# An antibody Fv at a tryptophan of an Olivibacter DUF2997 protein

A tryptophan near the end of a β-strand marks this site on a DUF2997 domain-containing protein from Olivibacter. Both chains of the starting antibody Fv, VH and VL, reach it. All structures and binding effects described here are computed predictions, not measurements.

Target sequence, possibly one domain of the protein: MPSFEIEAIINGIPQKVTVKTEETTDGVPYYVCSIAGEQVSEIRNDIDDTWLQLWGNLDKQSVKSIGEEIEKVHH

Starting Fv: VH: EVQLVQSGAEVKKPGSSVKVSCKASGYTFTNLVIHWVRQAPGQSLEWIGYINTGNGNTDYNQKFKNRATLTVDNPTNTAYMELSSLRSEDTAFYYCVNRNGSFDYWGQGTLVTVSS VL: DIQLTQSPSTLSASVGDRVTITCRASESINEDGVILLTWFQQKPGKAPKLLMYANNILASGVPSRFSGSGSGTEFTLTISSLQPDDFATYYCQQDYGELWSFGQGTKVEVK

Co-folded model of the target and the binder:
Amino acid sequence: MPSFEIEAIINGIPQKVTVKTEETTDGVPYYVCSIAGEQVSEIRNDIDDTWLQLWGNLDKQSVKSIGEEIEKVHH
Amino acid sequence: EVQLVQSGAEVKKPGSSVKVSCKASGYTFTNLVIHWVRQAPGQSLEWIGYINTGNGNTDYNQKFKNRATLTVDNPTNTAYMELSSLRSEDTAFYYCVNRNGSFDYWGQGTLVTVSS
Amino acid sequence: DIQLTQSPSTLSASVGDRVTITCRASESINEDGVILLTWFQQKPGKAPKLLMYANNILASGVPSRFSGSGSGTEFTLTISSLQPDDFATYYCQQDYGELWSFGQGTKVEVK
Repeated sequence: MPSFEIEAIINGIPQKVTVKTEETTDGVPYYVCSIAGEQVSEIRNDIDDTWLQLWGNLDKQSVKSIGEEIEKVHH
Repeated sequence: EVQLVQSGAEVKKPGSSVKVSCKASGYTFTNLVIHWVRQAPGQSLEWIGYINTGNGNTDYNQKFKNRATLTVDNPTNTAYMELSSLRSEDTAFYYCVNRNGSFDYWGQGTLVTVSS
Repeated sequence: DIQLTQSPSTLSASVGDRVTITCRASESINEDGVILLTWFQQKPGKAPKLLMYANNILASGVPSRFSGSGSGTEFTLTISSLQPDDFATYYCQQDYGELWSFGQGTKVEVK
């Protein structure tokens, strides 16, 4: 799976986040997010265009920041 | 290896307070949310609240909001849960919980017994 | 607040049985989108262990005999062929709105 790097606001601080695209067994994409080689979250865009953490340690604001940067990469 | 090691069992009298520690190792402590959960013997799990170790922000189950205090000490990679005005109903195992990757990490649990 | 009610409270089963545990939510959990429902296994004297998150994603190292399904207000955990290691108590949990809540548990015990 290809990965890419973004810069997102994590707890108020810009950080480099490595993003790897994965799929559920149902074929639904989700994003595995790592900071400095340590996985911190798995996130997905919901049908209402909100970004949600499936599993992980980030707060809502950090998840939203990552999601917005992922959207920029896919444009 | 990620580990969460909690302080030992406590016996407390009604009306007193308890402070349970949770020391983390094997990952970067300051980027994480630590949850606290309790379980009375033979009963269901009950969420107490969380703390964001990066910025200190907390949120609590409304049931505990007036009695529970969650804190962190980042130099020692340690989270704390303090529960005040203890009652017999607070007798339970108290757990710290961290979610990292596709795993969850639970402390070993701290039994707090509240009795006269 | 979303209340979770599990059924049955206790289930007697034998090795090899198909076991189904139900978790019912007091209000619909995001039916066509992300479903933040988690299942845990707990054995006496030990902390809960993650089995499954986001409704149907197996946690690392969990055998494929465990599966999750459901939508709306009703969710199930299925063990396709019960093994000796599977006698335990199972809890569902939801994470909606950053406020966690847990079902009351289902004990699976030897028949």

Numbering is sequential along each chain. Antibody residues carry VH or VL, and unmarked residues are the target's. The tryptophan, Trp55, shares its strand with Leu52 and Leu54, and a loop from Asn57 to Asp59 leads on to a helix bearing Lys60 and Val63. Each variant is made from, and compared with, the reference, the best design so far.

## The VH rim

The first variant has aspartate in place of VH Asn52, which hydrogen-bonds to Asn11 and Asp59 from CDR-H2. It ranks lower and yields no reliable pose. Aspartate lacks the amide's hydrogen-bond donor and may be repelled by Asp59.

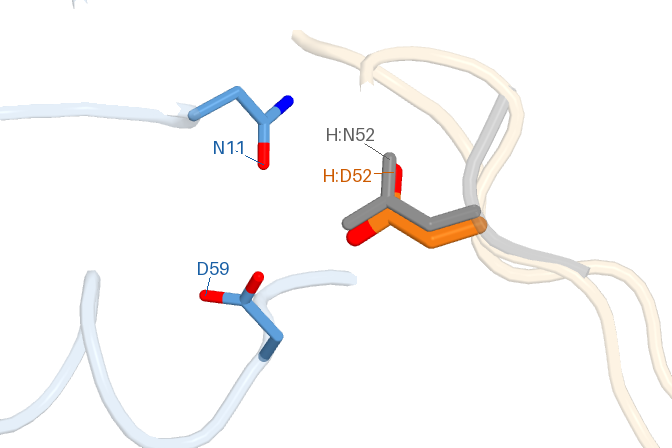
Aspartate in place of VH Asn52 near Asn11 and Asp59, with the old side chain gray, the new orange and target residues blue. Only one of the repeated predictions is pictured each time, with dashes for its possible hydrogen bonds; the description keeps to bonds found in a majority of the models.

Arginine in place of VH Tyr27, which grazes Glu38, comes with methionine in place of VH Phe103, whose backbone hydrogen-bonds to Trp55. This pair ranks lower. Its binding geometry is uncertain, so contacts cannot explain the drop.

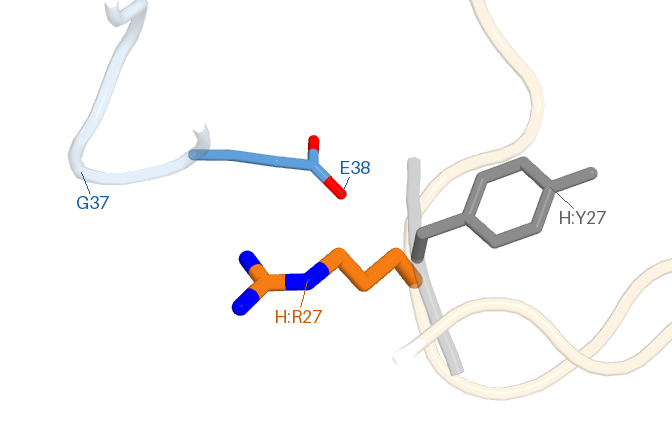
Arginine in place of VH Tyr27, with Gly37 and Glu38.

## The VL loops and their surroundings

The next variant carries isoleucine in place of VL Val34, which lies against Arg44, Asp46, Leu52 and Leu54, and phenylalanine in place of VL Glu98, which has no lasting contact. It ranks higher and becomes the reference.

VL Ile34 rests on Leu52, while VL Phe98 covers Asn57, Leu58 and Asp59. In CDR-H3, the backbone hydrogen bond to Trp55 passes from VH Gly101 to VH Asn100, and VH Gly101 bonds to Gln39. Trading a carboxylate for a ring near Asp59 plausibly helps, though neither edit is tested alone.

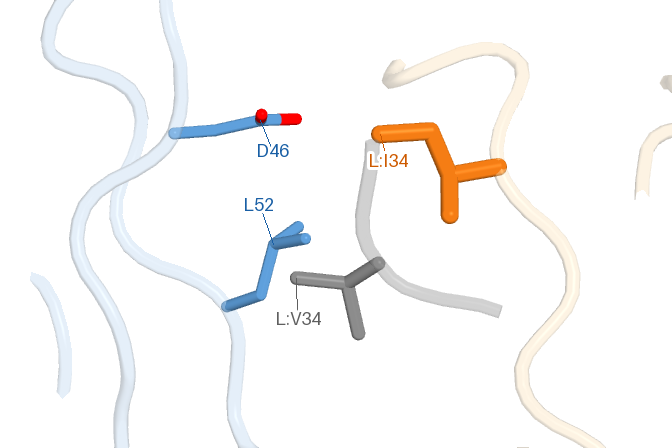
Isoleucine in place of VL Val34, with Asp46 and Leu52.

Tyrosine goes in place of both VH Thr28, which brushes Glu38, and VL Glu31, which forms a salt bridge with Lys60. The result ranks far lower, without a dependable pose. Losing the charge pair is one possible cause.

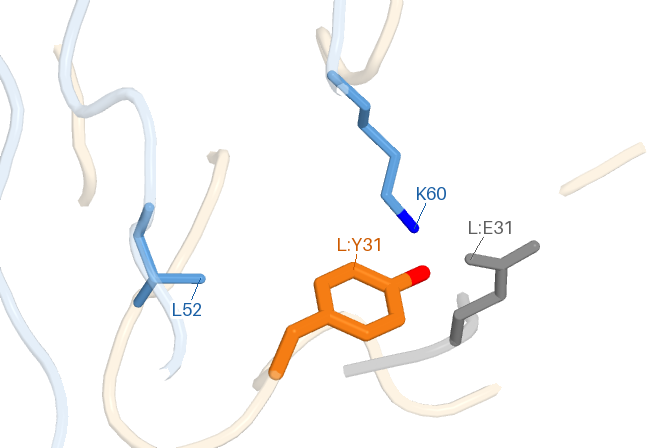
Tyrosine in place of VL Glu31, with Leu52 and Lys60.

Another variant combines arginine in place of VH Ser102, in slight contact with Gln39 and Trp55, and histidine in place of VL Ala54, which sits against Leu54. It ranks far lower, and its placement is unresolved. Both edits add bulk near the central strand, so crowding is conceivable.

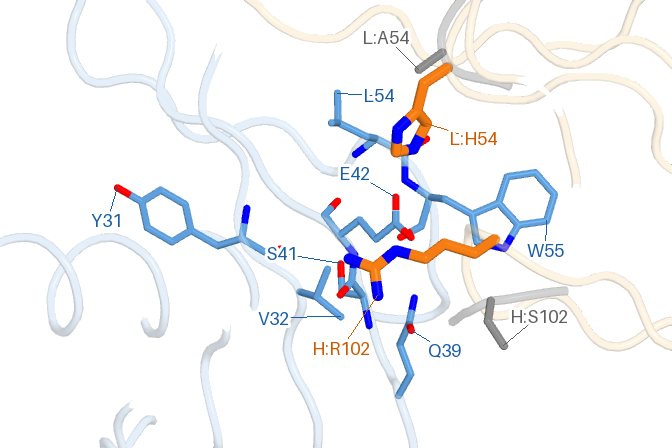
Arginine in place of VH Ser102 and histidine in place of VL Ala54, with Gln39, Glu42, Leu54 and Trp55.

## The start of the helix

A single edit puts phenylalanine in place of VL Gly97, a CDR-L3 residue with no stable hold on the target. The variant ranks far higher and takes over as the reference. The ring lies against Asp59, Lys60 and Val63, and VL Asp32 gains contact with Thr50. Valine and the hydrocarbon stem of lysine offer a nonpolar surface, which the ring probably buries where glycine could not.

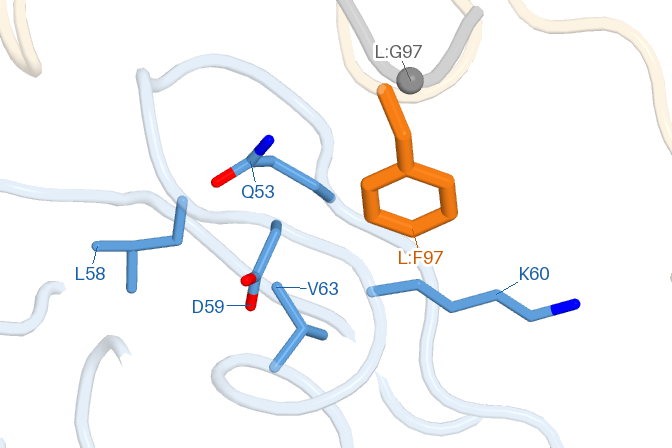
Phenylalanine in place of VL Gly97, with Gln53, Asp59, Lys60 and Val63.

In CDR-L1, tyrosine in place of VL Glu31, the partner of Lys60, is paired with histidine in place of VL Asp32, which touches Thr50. The design ranks far lower. The pose shifts: the tyrosine only skims Asp46 and Leu52, the histidine meets Asp46, and VL Leu36 leaves Leu52. Both variants lacking VL Glu31 fare badly, suggesting that its salt bridge matters, although each carries a second edit.

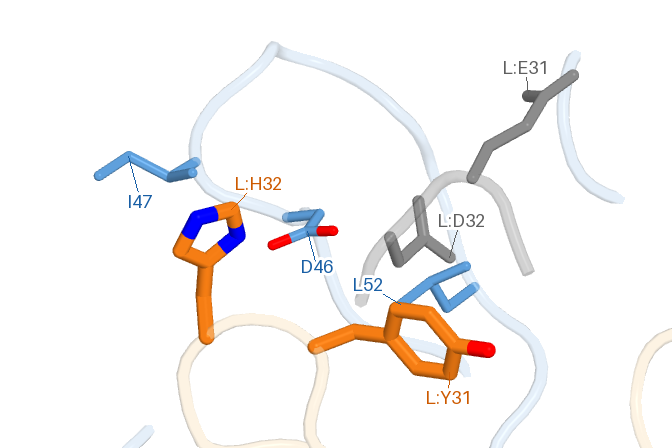
Tyrosine in place of VL Glu31 and histidine in place of VL Asp32, with Asp46, Ile47 and Leu52.

Arginine in place of VH Ser102, still at the fringe of Gln39 and Trp55, now accompanies tyrosine in place of VL Phe97, the ring on Asp59, Lys60 and Val63. Ranking higher, this variant is the new reference.

VH Arg102 lies along Gln39, and VL Tyr97 keeps the ring's contacts while adding Gln53, a polar neighbor that may suit its hydroxyl. The credit cannot be divided. Since arginine is tolerated here, VL His54 is the likelier cause of the earlier drop, though the background differs.

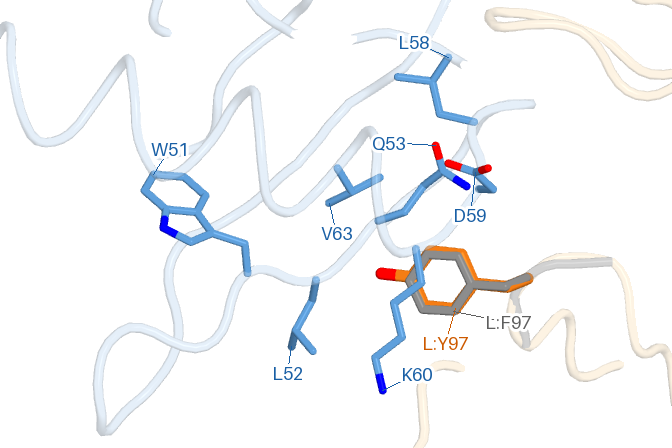
Tyrosine in place of VL Phe97, with Gln53, Asp59, Lys60 and Val63.

## Trp55 and the stretch beyond it

Asparagine in place of VH Asp104, which flanks Trp55, joins serine in place of VL Phe98, which spans Asn57 to Asp59. Together they rank far lower. The asparagine still meets Trp55, but the serine hardly reaches Asn57. CDR-H3 loses its Gln39 contacts, and its bond to Trp55 returns to VH Gly101. Loss of the ring is a likely cause, though the missing charge may contribute.

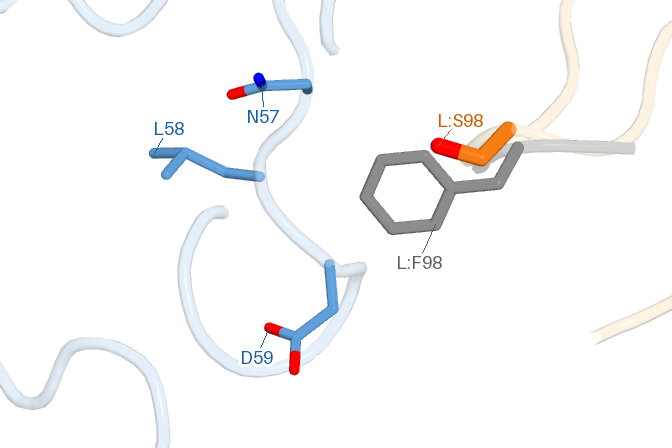
Serine in place of VL Phe98, with Asn57, Leu58 and Asp59.

Next comes threonine in place of VH Asn100, whose backbone bonds to Trp55, with arginine in place of VL Tyr53. That framework tyrosine hydrogen-bonds to Glu42 and lies against Leu54 and Trp55. The variant ranks lower.

Salt bridges form from VL Arg53 to Glu42, from VH Arg102 to Glu22 and Glu42, and from VL Asp32 to Lys60. They apparently fail to repay the lost backbone bond and Leu54 contact, perhaps because exposed charges are already well solvated.

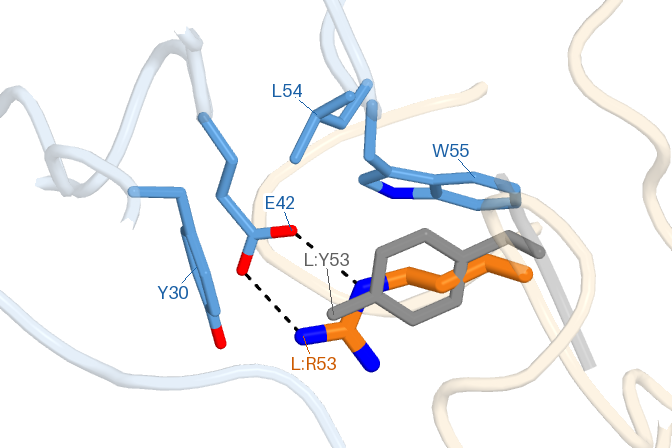
Arginine in place of VL Tyr53, with Glu42, Leu54 and Trp55.

Glutamine in place of VH Arg99, which rests on Trp55, is combined with isoleucine in place of VL Leu37, which makes no regular target contact. This design ranks far lower. Glutamine still touches Trp55 and the isoleucine stays clear of the target, but CDR-H3 rearranges, losing its Gln39 contacts and the VH Asn100 backbone bond. The arginine may help position the loop.

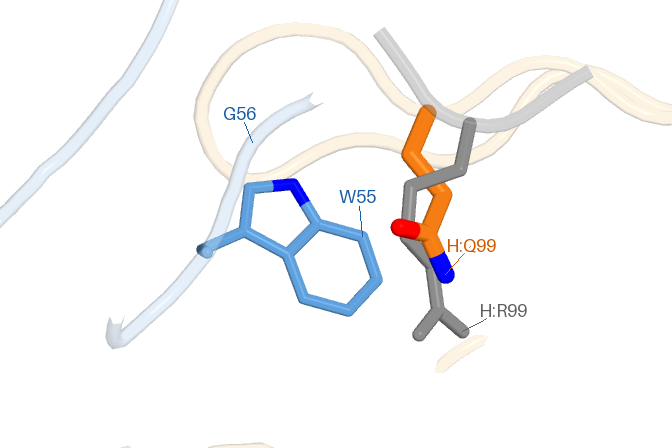
Glutamine in place of VH Arg99, with Trp55 and Gly56.

With tyrosine in place of VL Phe98, the ring over Asn57, Leu58 and Asp59, the ranking is about the same, and the reference stands. Tyrosine keeps the packing and adds hydrogen bonds to the backbone of Asn57 and Asp59. These may merely replace bonds to water.

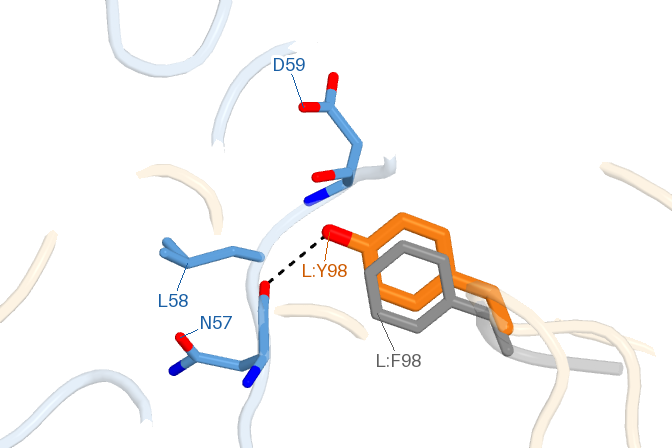
Tyrosine in place of VL Phe98, with Asn57, Leu58 and Asp59.

One variant has only glutamate in place of VL Tyr97, which contacts Gln53, Asp59, Lys60 and Val63. It ranks far lower. The glutamate touches just Lys60, without a salt bridge, and VL Tyr96 loses its hydrogen bond to that lysine. The patch seems to need broad ring packing more than an opposite charge.

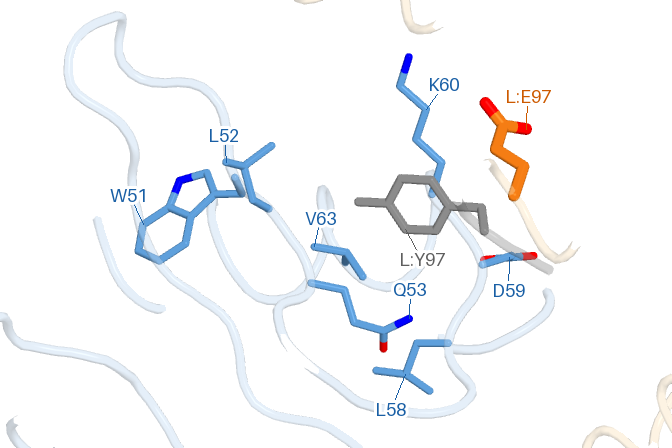
Glutamate in place of VL Tyr97, with Gln53, Asp59, Lys60 and Val63.

Valine in place of VH Arg99, the neighbor of Trp55, ranks far lower as a lone edit. It only grazes Trp55 and Asn57, and the pose moves. VH Tyr27 reaches Glu38 and Gln39, while CDR-H3 loses the same contacts as with glutamine. Arginine's long, flat-tipped cation may both suit the indole and brace the loop.

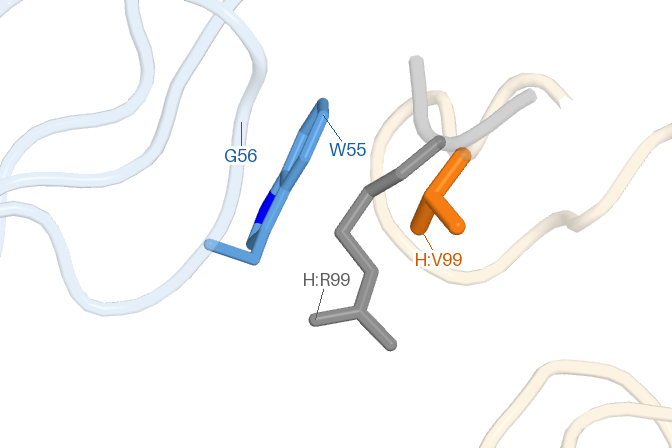
Valine in place of VH Arg99, with Trp55 and Gly56.

Serine in place of VH Arg99, again beside Trp55, comes with valine in place of VH Phe29, which has no persistent target contact. The pair ranks lower. The serine's backbone bonds to Asn57, and VH Asn100 switches its bond from Trp55 to Gly56. These bonds may partly compensate, but CDR-H3 again lets go of Gln39.

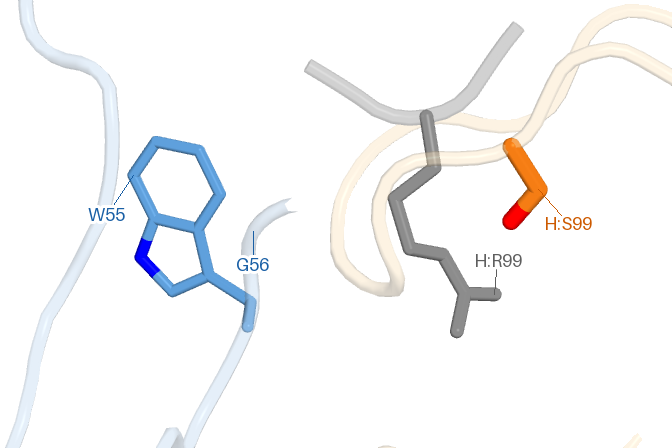
Serine in place of VH Arg99, with Trp55 and Gly56.

## The assembled interface

The best design carries VH Arg102 and VL Ile34, Tyr97 and Phe98. It ranks far higher than the start, and its interface is predicted with confidence.

Final Fv: VH: EVQLVQSGAEVKKPGSSVKVSCKASGYTFTNLVIHWVRQAPGQSLEWIGYINTGNGNTDYNQKFKNRATLTVDNPTNTAYMELSSLRSEDTAFYYCVNRNGRFDYWGQGTLVTVSS VL: DIQLTQSPSTLSASVGDRVTITCRASESINEDGIILLTWFQQKPGKAPKLLMYANNILASGVPSRFSGSGSGTEFTLTISSLQPDDFATYYCQQDYYFLWSFGQGTKVEVK

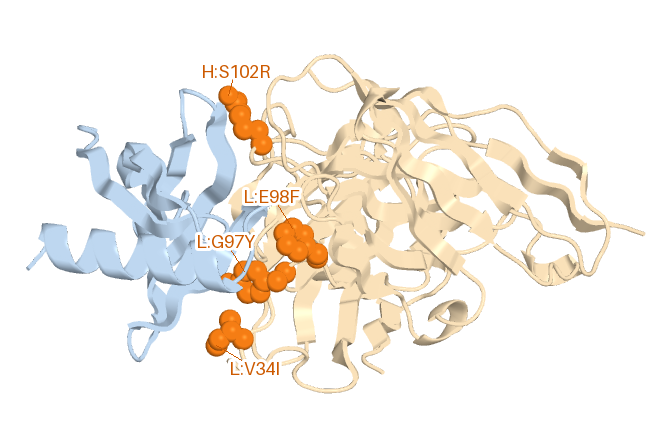
The final complex, with the target pale blue, the Fv pale orange and side chains that differ from the start as orange spheres.

## What the target wants

The predictions favor aromatic rings on the loop and helix beyond Trp55. The clearest case is VL position 97, with phenylalanine or tyrosine against Asp59, Lys60 and Val63. Either ring also serves at VL position 98, over Asn57 to Asp59.

Around Trp55, they favor keeping VH Arg99, VH Asp104 and VL Tyr53, with CDR-H3 backbone bonds to Trp55 and Gln39. VH Arg102 fits beside Gln39. Aliphatic VL Ile34, Leu36 and Ala54 cover Leu52 and Leu54, while VL Glu31 pairs with Lys60. Apart from VH Arg99, support for these residues comes from paired edits or contacts alone.

The predictions disfavor acids at VH position 52 and VL position 97, shorter side chains at VH position 99, and probably bulk at VL position 54. Extra hydrogen bonds or salt bridges bring no predicted gain by their mere presence, particularly when packing is given up to make them.